The target is quinol monooxygenase YgiN.

Target sequence: MIKVIAKLTIKEDKIEELKSIIPELVAETRKEDGCLSYQLFQDVKNKKMLSFVEDWESNEALQRHMNSKHFQEAMPKIAELQEKEMELSVCTLVI

Starting minibinder sequence: SRIAVLEEVLKEFENAERGAEEKPSLMIQIAHDALIIFREVAPEIADEFLALVEPARSIRDGKELKRALREIREKFEERLEEERRAQ

Modelled complex:
């Protein structure tokens, strides 16, 4: 099992536009074989900070996700809304 | 399998090369992330290709980046064939 935490910093006036893109991305991602969970969280203090929190069965499943049509269509749109480059953490379980 | 993961990473490089002219910063970031993720499977291979990708992250010109990514993708294909032969 692989946990991914992808932190986005979104331009303040683009947060609602981001929220309009996300439902389709999440719905299609959750249908993928090997997607155990896929959620977007927003920081309570800094509303421009949002994080995808994902669990994948395997490295292969995560790589297939990155090659999927819904990922490849969504990422350019999300990148236009970002204030800076996404910060990626790929994690294994400690406890 | 290790080969199956390498095949997915190759597709990610192919996609990055294809998109490099329009979205250079995004495409190189995705290629870099694919290698970071892949590192858990084969750190020696990932580190070899991260050494090629890290300098390319500073390329801002889309055509220049596309050429750099093409060269990296070609080397990755060669390494994938070596891994297939070793199985």
């Amino acid at each position: 099992m692989i946990k991914v935490i992808a932190k986005l910093t979104i331009k303040e006036d683009k947060i609602e536009e981001l929220k309009s893109i996300i439902p389709e991305l999440v719905a299609e991602t959750r249908k993928e074989d090997g997607c155990l969970s896929y959620q977007l969280f927003q920081d309570v203090k800094n509303k421009k900070m949002l994080s995808f929190v994902e669990d994948w069965e395997s490295n292969e499943a995560l790589q297939r996700h990155m090659n999927s049509k819904h990922f490849q269509e969504a990422m350019p749109k999300i990148a236009e809304l970002q204030e800076k480059e996404m910060e990626l953490s790929v994690c294994t379980l400690v406890i | 399998s290790r080969i199956a993961v390498l095949e997915e990473v190759l597709k990610e490089f192919e996609n990055a090369e294809r998109g490099a002219e329009e979205k250079p910063s995004l495409m190189i970031q995705i290629a870099h992330d694919a290698l970071i993720i892949f590192r858990e499977v084969a750190p020696e291979i990932a580190d070899e290709f991260l050494a090629l990708v890290e300098p390319a992250r500073s390329i801002r010109d889309g055509k220049e980046l596309k050429r750099a990514l093409r060269e990296i993708r070609e080397k990755f294909e060669e390494r994938l064939e070596e891994e297939r032969r070793a199985q």

All structures and effects on binding described here are computed rather than measured, and may be mistaken.

## Variant 1: position 37

With alanine in place of the binder's Ile37, the modelled interface deteriorates sharply. Ile37, on helix 2, rests against target Leu62, Met66 and Leu88, and its backbone hydrogen-bonds to target Asn59. The variant has no reliable bound position, probably because a methyl group leaves this hydrophobic patch poorly covered. The starting design remains the reference, the best design so far.

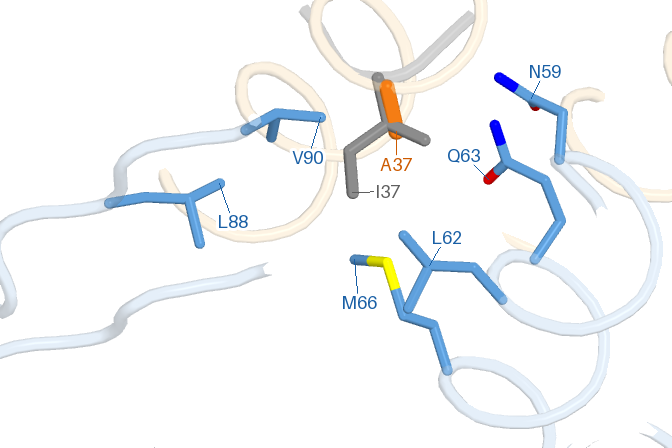
Alanine in place of Ile37, overlaid on the reference pose, with the old side chain gray, the new one orange, and target Asn59, Leu62, Gln63, Met66, Leu88 and Val90 blue. These views use one predicted model apiece and draw its polar contacts as dashes; the text follows the consensus of the predictions, so the two can differ.

## Variant 2: positions 8, 30 and 40

Threonine in place of Glu8, arginine in place of Ile30 and glutamine in place of Glu40 cause a large deterioration, leaving the binder's placement uncertain. In the reference, Glu8 lies against target Gln63 and Arg64 and hydrogen-bonds to Asn67, while the other two residues make only glancing contact. Arginine may bring an unwelcome charge near target Met66 and Phe71, but its effect cannot be separated from the others.

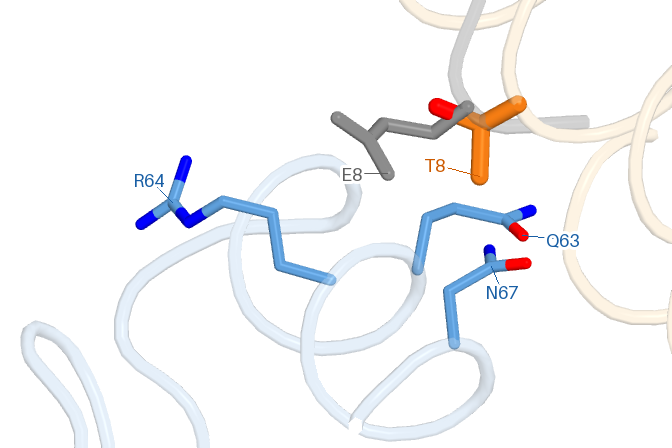
Threonine in place of Glu8, beside target Gln63, Arg64 and Asn67.

## Variant 3: position 1

Aspartate in place of Ser1 leaves the modelled interface essentially unchanged. Serine only brushes target Glu60, and aspartate finds no lasting partner, so the tip of the chain appears to contribute little. The mutation is not kept.

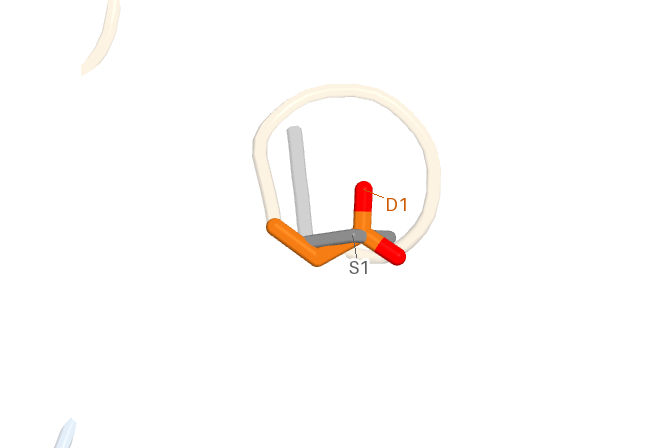
Aspartate in place of Ser1, with no target residue near enough to draw.

## Variant 4: position 33

The modelled interface improves with phenylalanine in place of Asp33. Aspartate contacts target Leu88, whereas the ring reaches both Leu88 and Met86. A nonpolar side chain plausibly suits these neighbors better than a carboxylate, which is costly to withdraw from water. Nearby, binder Ile37 exchanges target Leu88 for Gln63, and binder Glu40 gains a hydrogen bond to target Asn59. This variant becomes the reference.

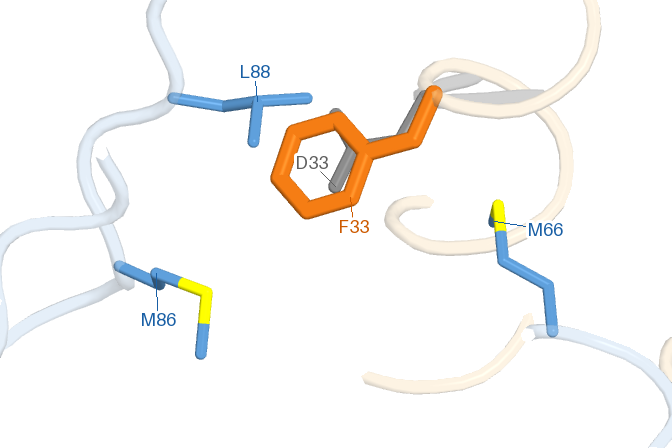
Phenylalanine in place of Asp33, beside target Met66, Met86 and Leu88.

## Variant 5: positions 26, 34 and 37

Given tryptophan in place of Leu26, serine in place of Ala34 and tyrosine in place of Ile37, the modelled interface deteriorates severely. In the reference, Leu26 meets target Met75, Pro76 and Ala79, the Ala34 backbone hydrogen-bonds to target Gln63, and Ile37 meets target Leu62, Gln63 and Met66. No dependable complex emerges for the variant. Every replacement is larger, so crowding is a possible cause.

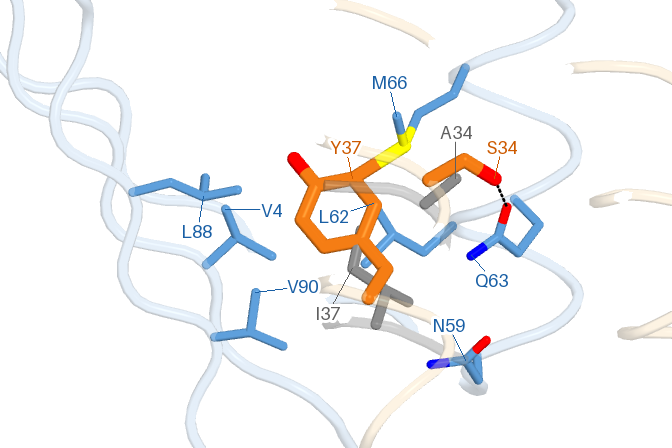
Tyrosine in place of Ile37 and serine in place of Ala34, near target Leu62, Gln63, Met66 and Leu88.

## Variant 6: position 12

Valine in place of Glu12 improves the modelled interface. This helix 1 position keeps its backbone hydrogen bond to target Asn67 but no longer packs against it, and binder Ile37 loses contact with target Gln63. These losses do not explain the gain. Val12 joins Phe33 in the reference.

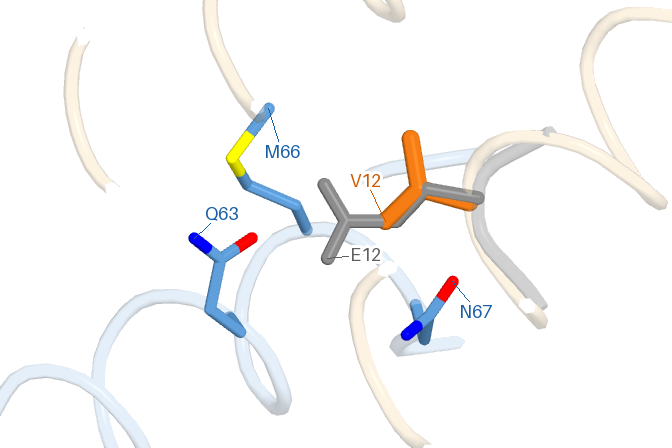
Valine in place of Glu12, beside target Gln63, Met66 and Asn67.

## Variant 7: position 5

With lysine in place of Val5, the modelled interface deteriorates greatly. Both residues touch target Glu60, but lysine forms no salt bridge despite its opposite charge. Distant contacts rearrange: binder Phe33 trades target Met86 for Val4, and binder Arg57 loses its salt bridge to target Glu85. The longer side chain may shift the whole binder, and Val5 stays.

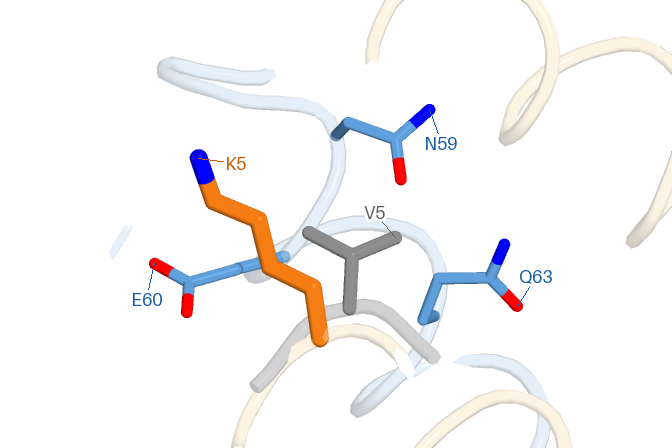
Lysine in place of Val5, beside target Asn59, Glu60 and Gln63.

## Variant 8: positions 8, 30 and 33

Serine in place of Glu8, tyrosine in place of Ile30 and valine in place of Phe33 bring a steep deterioration. Ser8 gives up target Arg64 and the side-chain hydrogen bond to Asn67, and Val33 contacts target Met66 instead of Met86. Tyr30 adds target Met75 to the existing Phe71 contact. The losses may outweigh the gains, though no single mutation can be blamed.

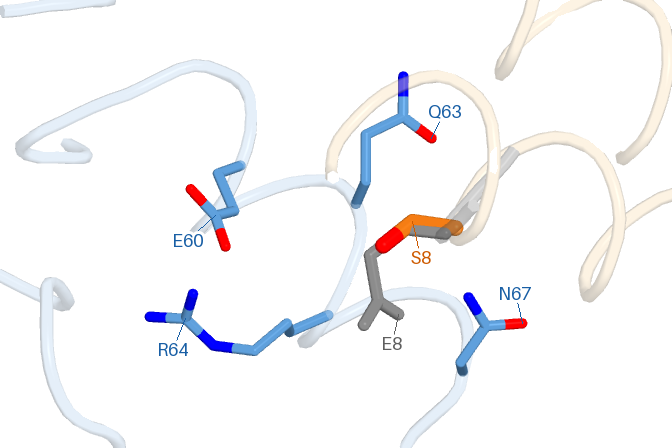
Serine in place of Glu8, beside target Glu60, Gln63, Arg64 and Asn67.

## Variant 9: position 37

Alanine in place of Ile37, now alongside Phe33 and Val12, leaves the modelled interface about level. Alanine keeps the backbone hydrogen bond to target Asn59 and touches Val90 instead of Leu62. The same mutation is very damaging in variant 1, so the value of a side chain depends on its surroundings. Perhaps Phe33 now covers enough of the hydrophobic patch to compensate. The reference retains Ile37.

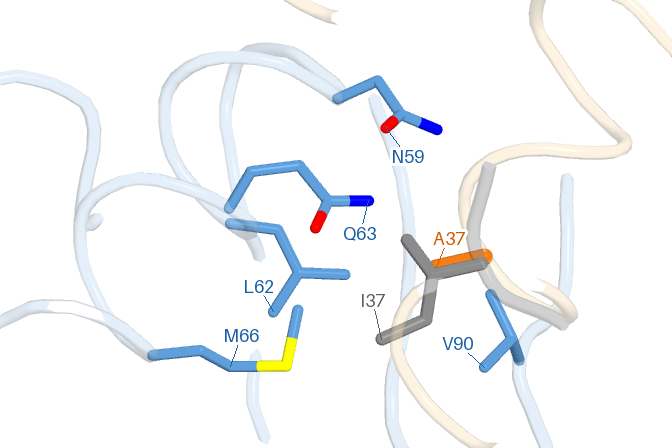
Alanine in place of Ile37, beside target Asn59, Leu62, Gln63, Met66 and Val90.

## Variant 10: positions 12, 33 and 38

With threonine in place of Val12, methionine in place of Phe33 and leucine in place of Phe38, the modelled interface improves. Threonine resembles valine in shape, but its hydroxyl adds a hydrogen bond to target Asn67. Flexible methionine reaches target Met66 as well as Met86 and Leu88. Leu38, like phenylalanine, only grazes target Asn59 and Gln63. Binder Lys23 loses its salt bridge to target Glu80. Credit belongs to the combination, and all three mutations enter the reference.

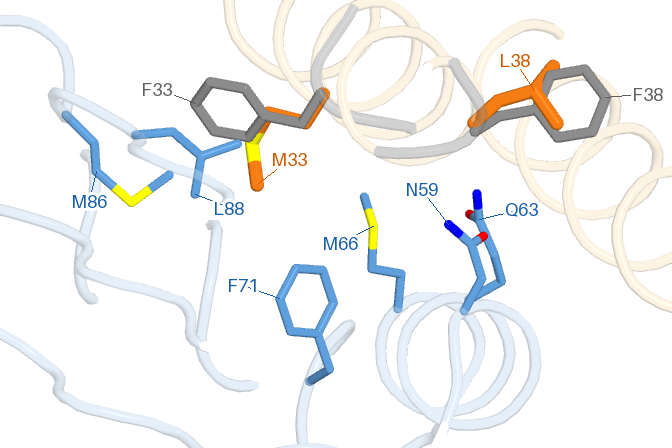
Methionine in place of Phe33 and leucine in place of Phe38, near target Asn59, Gln63, Met66, Met86 and Leu88.

## Variant 11: position 4

Arginine in place of Ala4 makes no appreciable difference and is not kept. Either residue leans on target Glu60. As in variant 7, a positive charge near this glutamate yields no salt bridge.

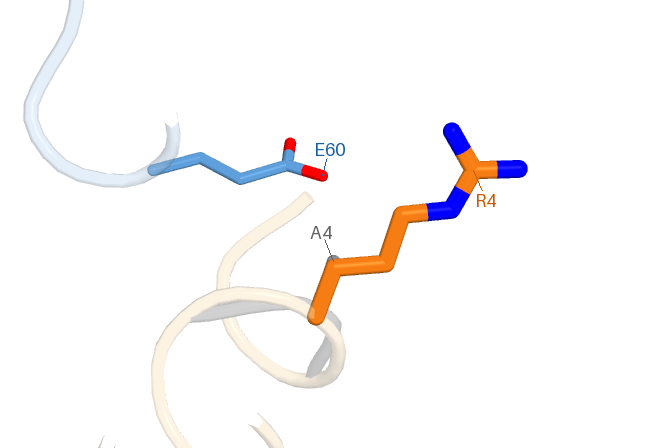
Arginine in place of Ala4, beside target Glu60.

## Variant 12: position 15

With leucine in place of Asn15, the modelled interface holds steady. A hydrogen bond to target Asn67 gives way to packing against target Gln72, apparently an even exchange. Asn15 stays.

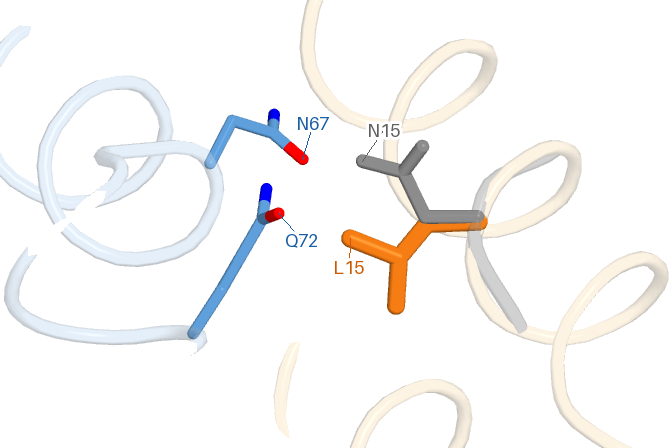
Leucine in place of Asn15, beside target Asn67 and Gln72.

## Variant 13: positions 5, 26 and 34

This variant has leucine in place of Val5, methionine in place of Leu26 and leucine in place of Ala34, and its modelled interface deteriorates so far that placement becomes unreliable. In the reference, Val5 fits against target Asn59 and Glu60, and Leu26 against target Met75 and Pro76. The Ala34 backbone sits close enough to hydrogen-bond to target Gln63. Leucine may be too bulky at position 5 or 34, but neither mutation is tested alone.

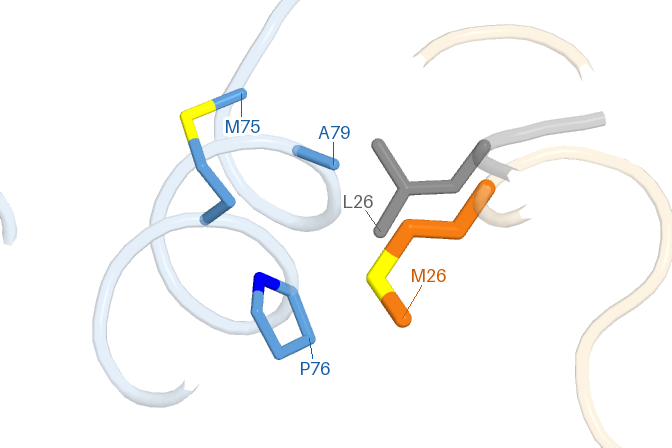
Methionine in place of Leu26, beside target Met75, Pro76 and Ala79.

## Variant 14: position 30

Tryptophan in place of Ile30 leaves the modelled interface much as it is. Isoleucine skims target Met66 and Met75, whereas the indole spreads over Phe71, Gln72, Met75 and Pro76. Binder Leu26 loses target Met75, so the ring may partly replace existing packing. The reference keeps Ile30.

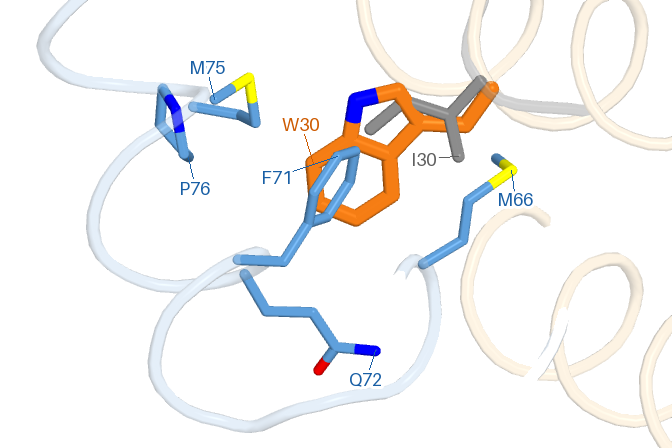
Tryptophan in place of Ile30, beside target Met66, Phe71, Gln72, Met75 and Pro76.

## Variant 15: positions 5, 30 and 34

With leucine in place of Val5, valine in place of Ile30 and glutamine in place of Ala34, the modelled interface deteriorates heavily. Leu5 gains target Gln63, Gln34 adds a hydrogen bond to that residue and touches target Met66, and Val30 remains marginal. However, binder Ala4, Val9 and Asn15 lose their contacts with target Glu60, Gln63 and Asn67, respectively. The larger side chains may be displacing helix 1.

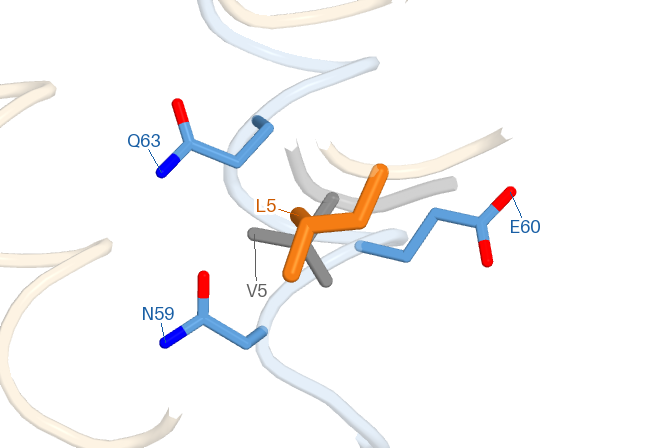
Leucine in place of Val5, beside target Asn59, Glu60 and Gln63.

## Variant 16: position 38

Glutamine in place of Leu38 produces a major deterioration, with no well-defined complex. Leucine's faint contacts with target Asn59 and Gln63 cannot account for this. It may instead support the binder's own hydrophobic core, which a polar amide would disturb.

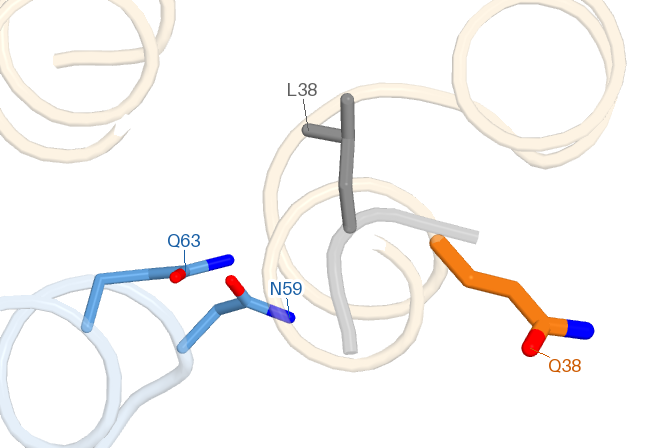
Glutamine in place of Leu38, overlaid on the reference pose beside target Asn59 and Gln63.

## Variant 17: positions 5, 8 and 11

Given glutamate in place of Val5, tyrosine in place of Glu8 and arginine in place of Lys11, the modelled interface deteriorates. Glu5 hydrogen-bonds to the backbone of target Glu60 but brings like charges together. Tyr8 packs broadly along the target helix, yet binder positions 8 and 15 both lose side-chain hydrogen bonds to target Asn67, which Arg11, like lysine, scarcely reaches. Repulsion and lost bonds may outweigh gains elsewhere, including the restored salt bridge from binder Lys23 to target Glu80.

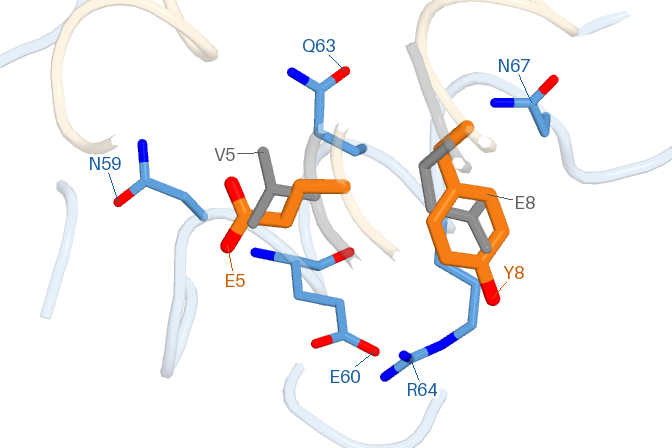
Tyrosine in place of Glu8 and glutamate in place of Val5, near target Asn59, Glu60, Gln63, Arg64 and Asn67.

## Variant 18: position 8

Leucine in place of Glu8 has little net effect and is not kept. It preserves packing against target Gln63 and Arg64 and the backbone hydrogen bond to Asn67. New contact with target Glu60 may offset the lost side-chain hydrogen bond, suggesting that glutamate's charge is dispensable here.

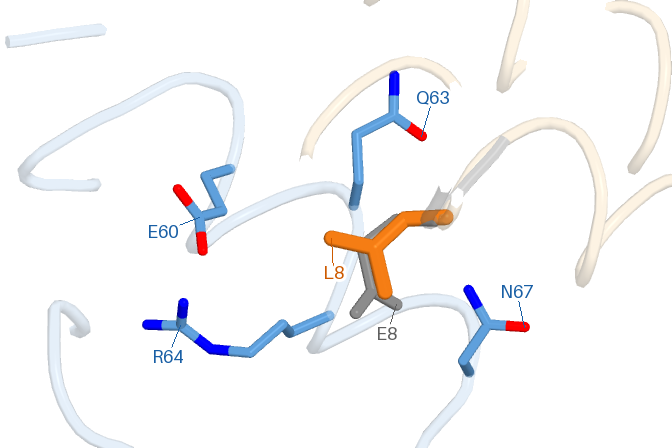
Leucine in place of Glu8, beside target Glu60, Gln63, Arg64 and Asn67.

## What the predictions favor

The best design is variant 10, whose modelled interface is confidently placed and greatly improved over the start. It carries threonine in place of Glu12, methionine in place of Asp33 and leucine in place of Phe38.

Final sequence: SRIAVLEEVLKTFENAERGAEEKPSLMIQIAHMALIILREVAPEIADEFLALVEPARSIRDGKELKRALREIREKFEERLEEERRAQ

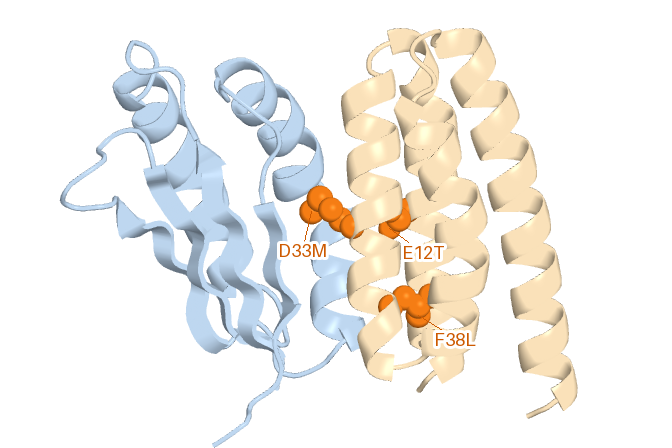
The final complex, with the target pale blue, the binder pale orange, and the side chains that differ from the start as orange spheres.

On binder helix 2, the predictions favor a sizable nonpolar residue at position 33, such as methionine or phenylalanine, facing the target patch of Met66, Met86 and Leu88. Ile37 extends the packing to target Leu62, although alanine is tolerated there with Phe33 and Val12 present. Leu26 covers target Met75 and Pro76, and position 38 does best kept hydrophobic despite its slight contact.

On helix 1, they favor compact valine at position 5 against target Asn59 and Glu60, glutamate or leucine at position 8 across target Gln63 and Arg64, and a small, uncharged valine or threonine at position 12 beside target Asn67. Binder Glu40 and Arg57 add polar links to target Asn59 and Glu85, respectively.

The clearest choices to avoid are lysine at position 5, aspartate at 33 and glutamine at 38. Enlarging Ala34 also looks risky, although that evidence comes only from combined mutations. Extra contacts alone, as tryptophan at position 30 shows, do not ensure stronger predicted binding.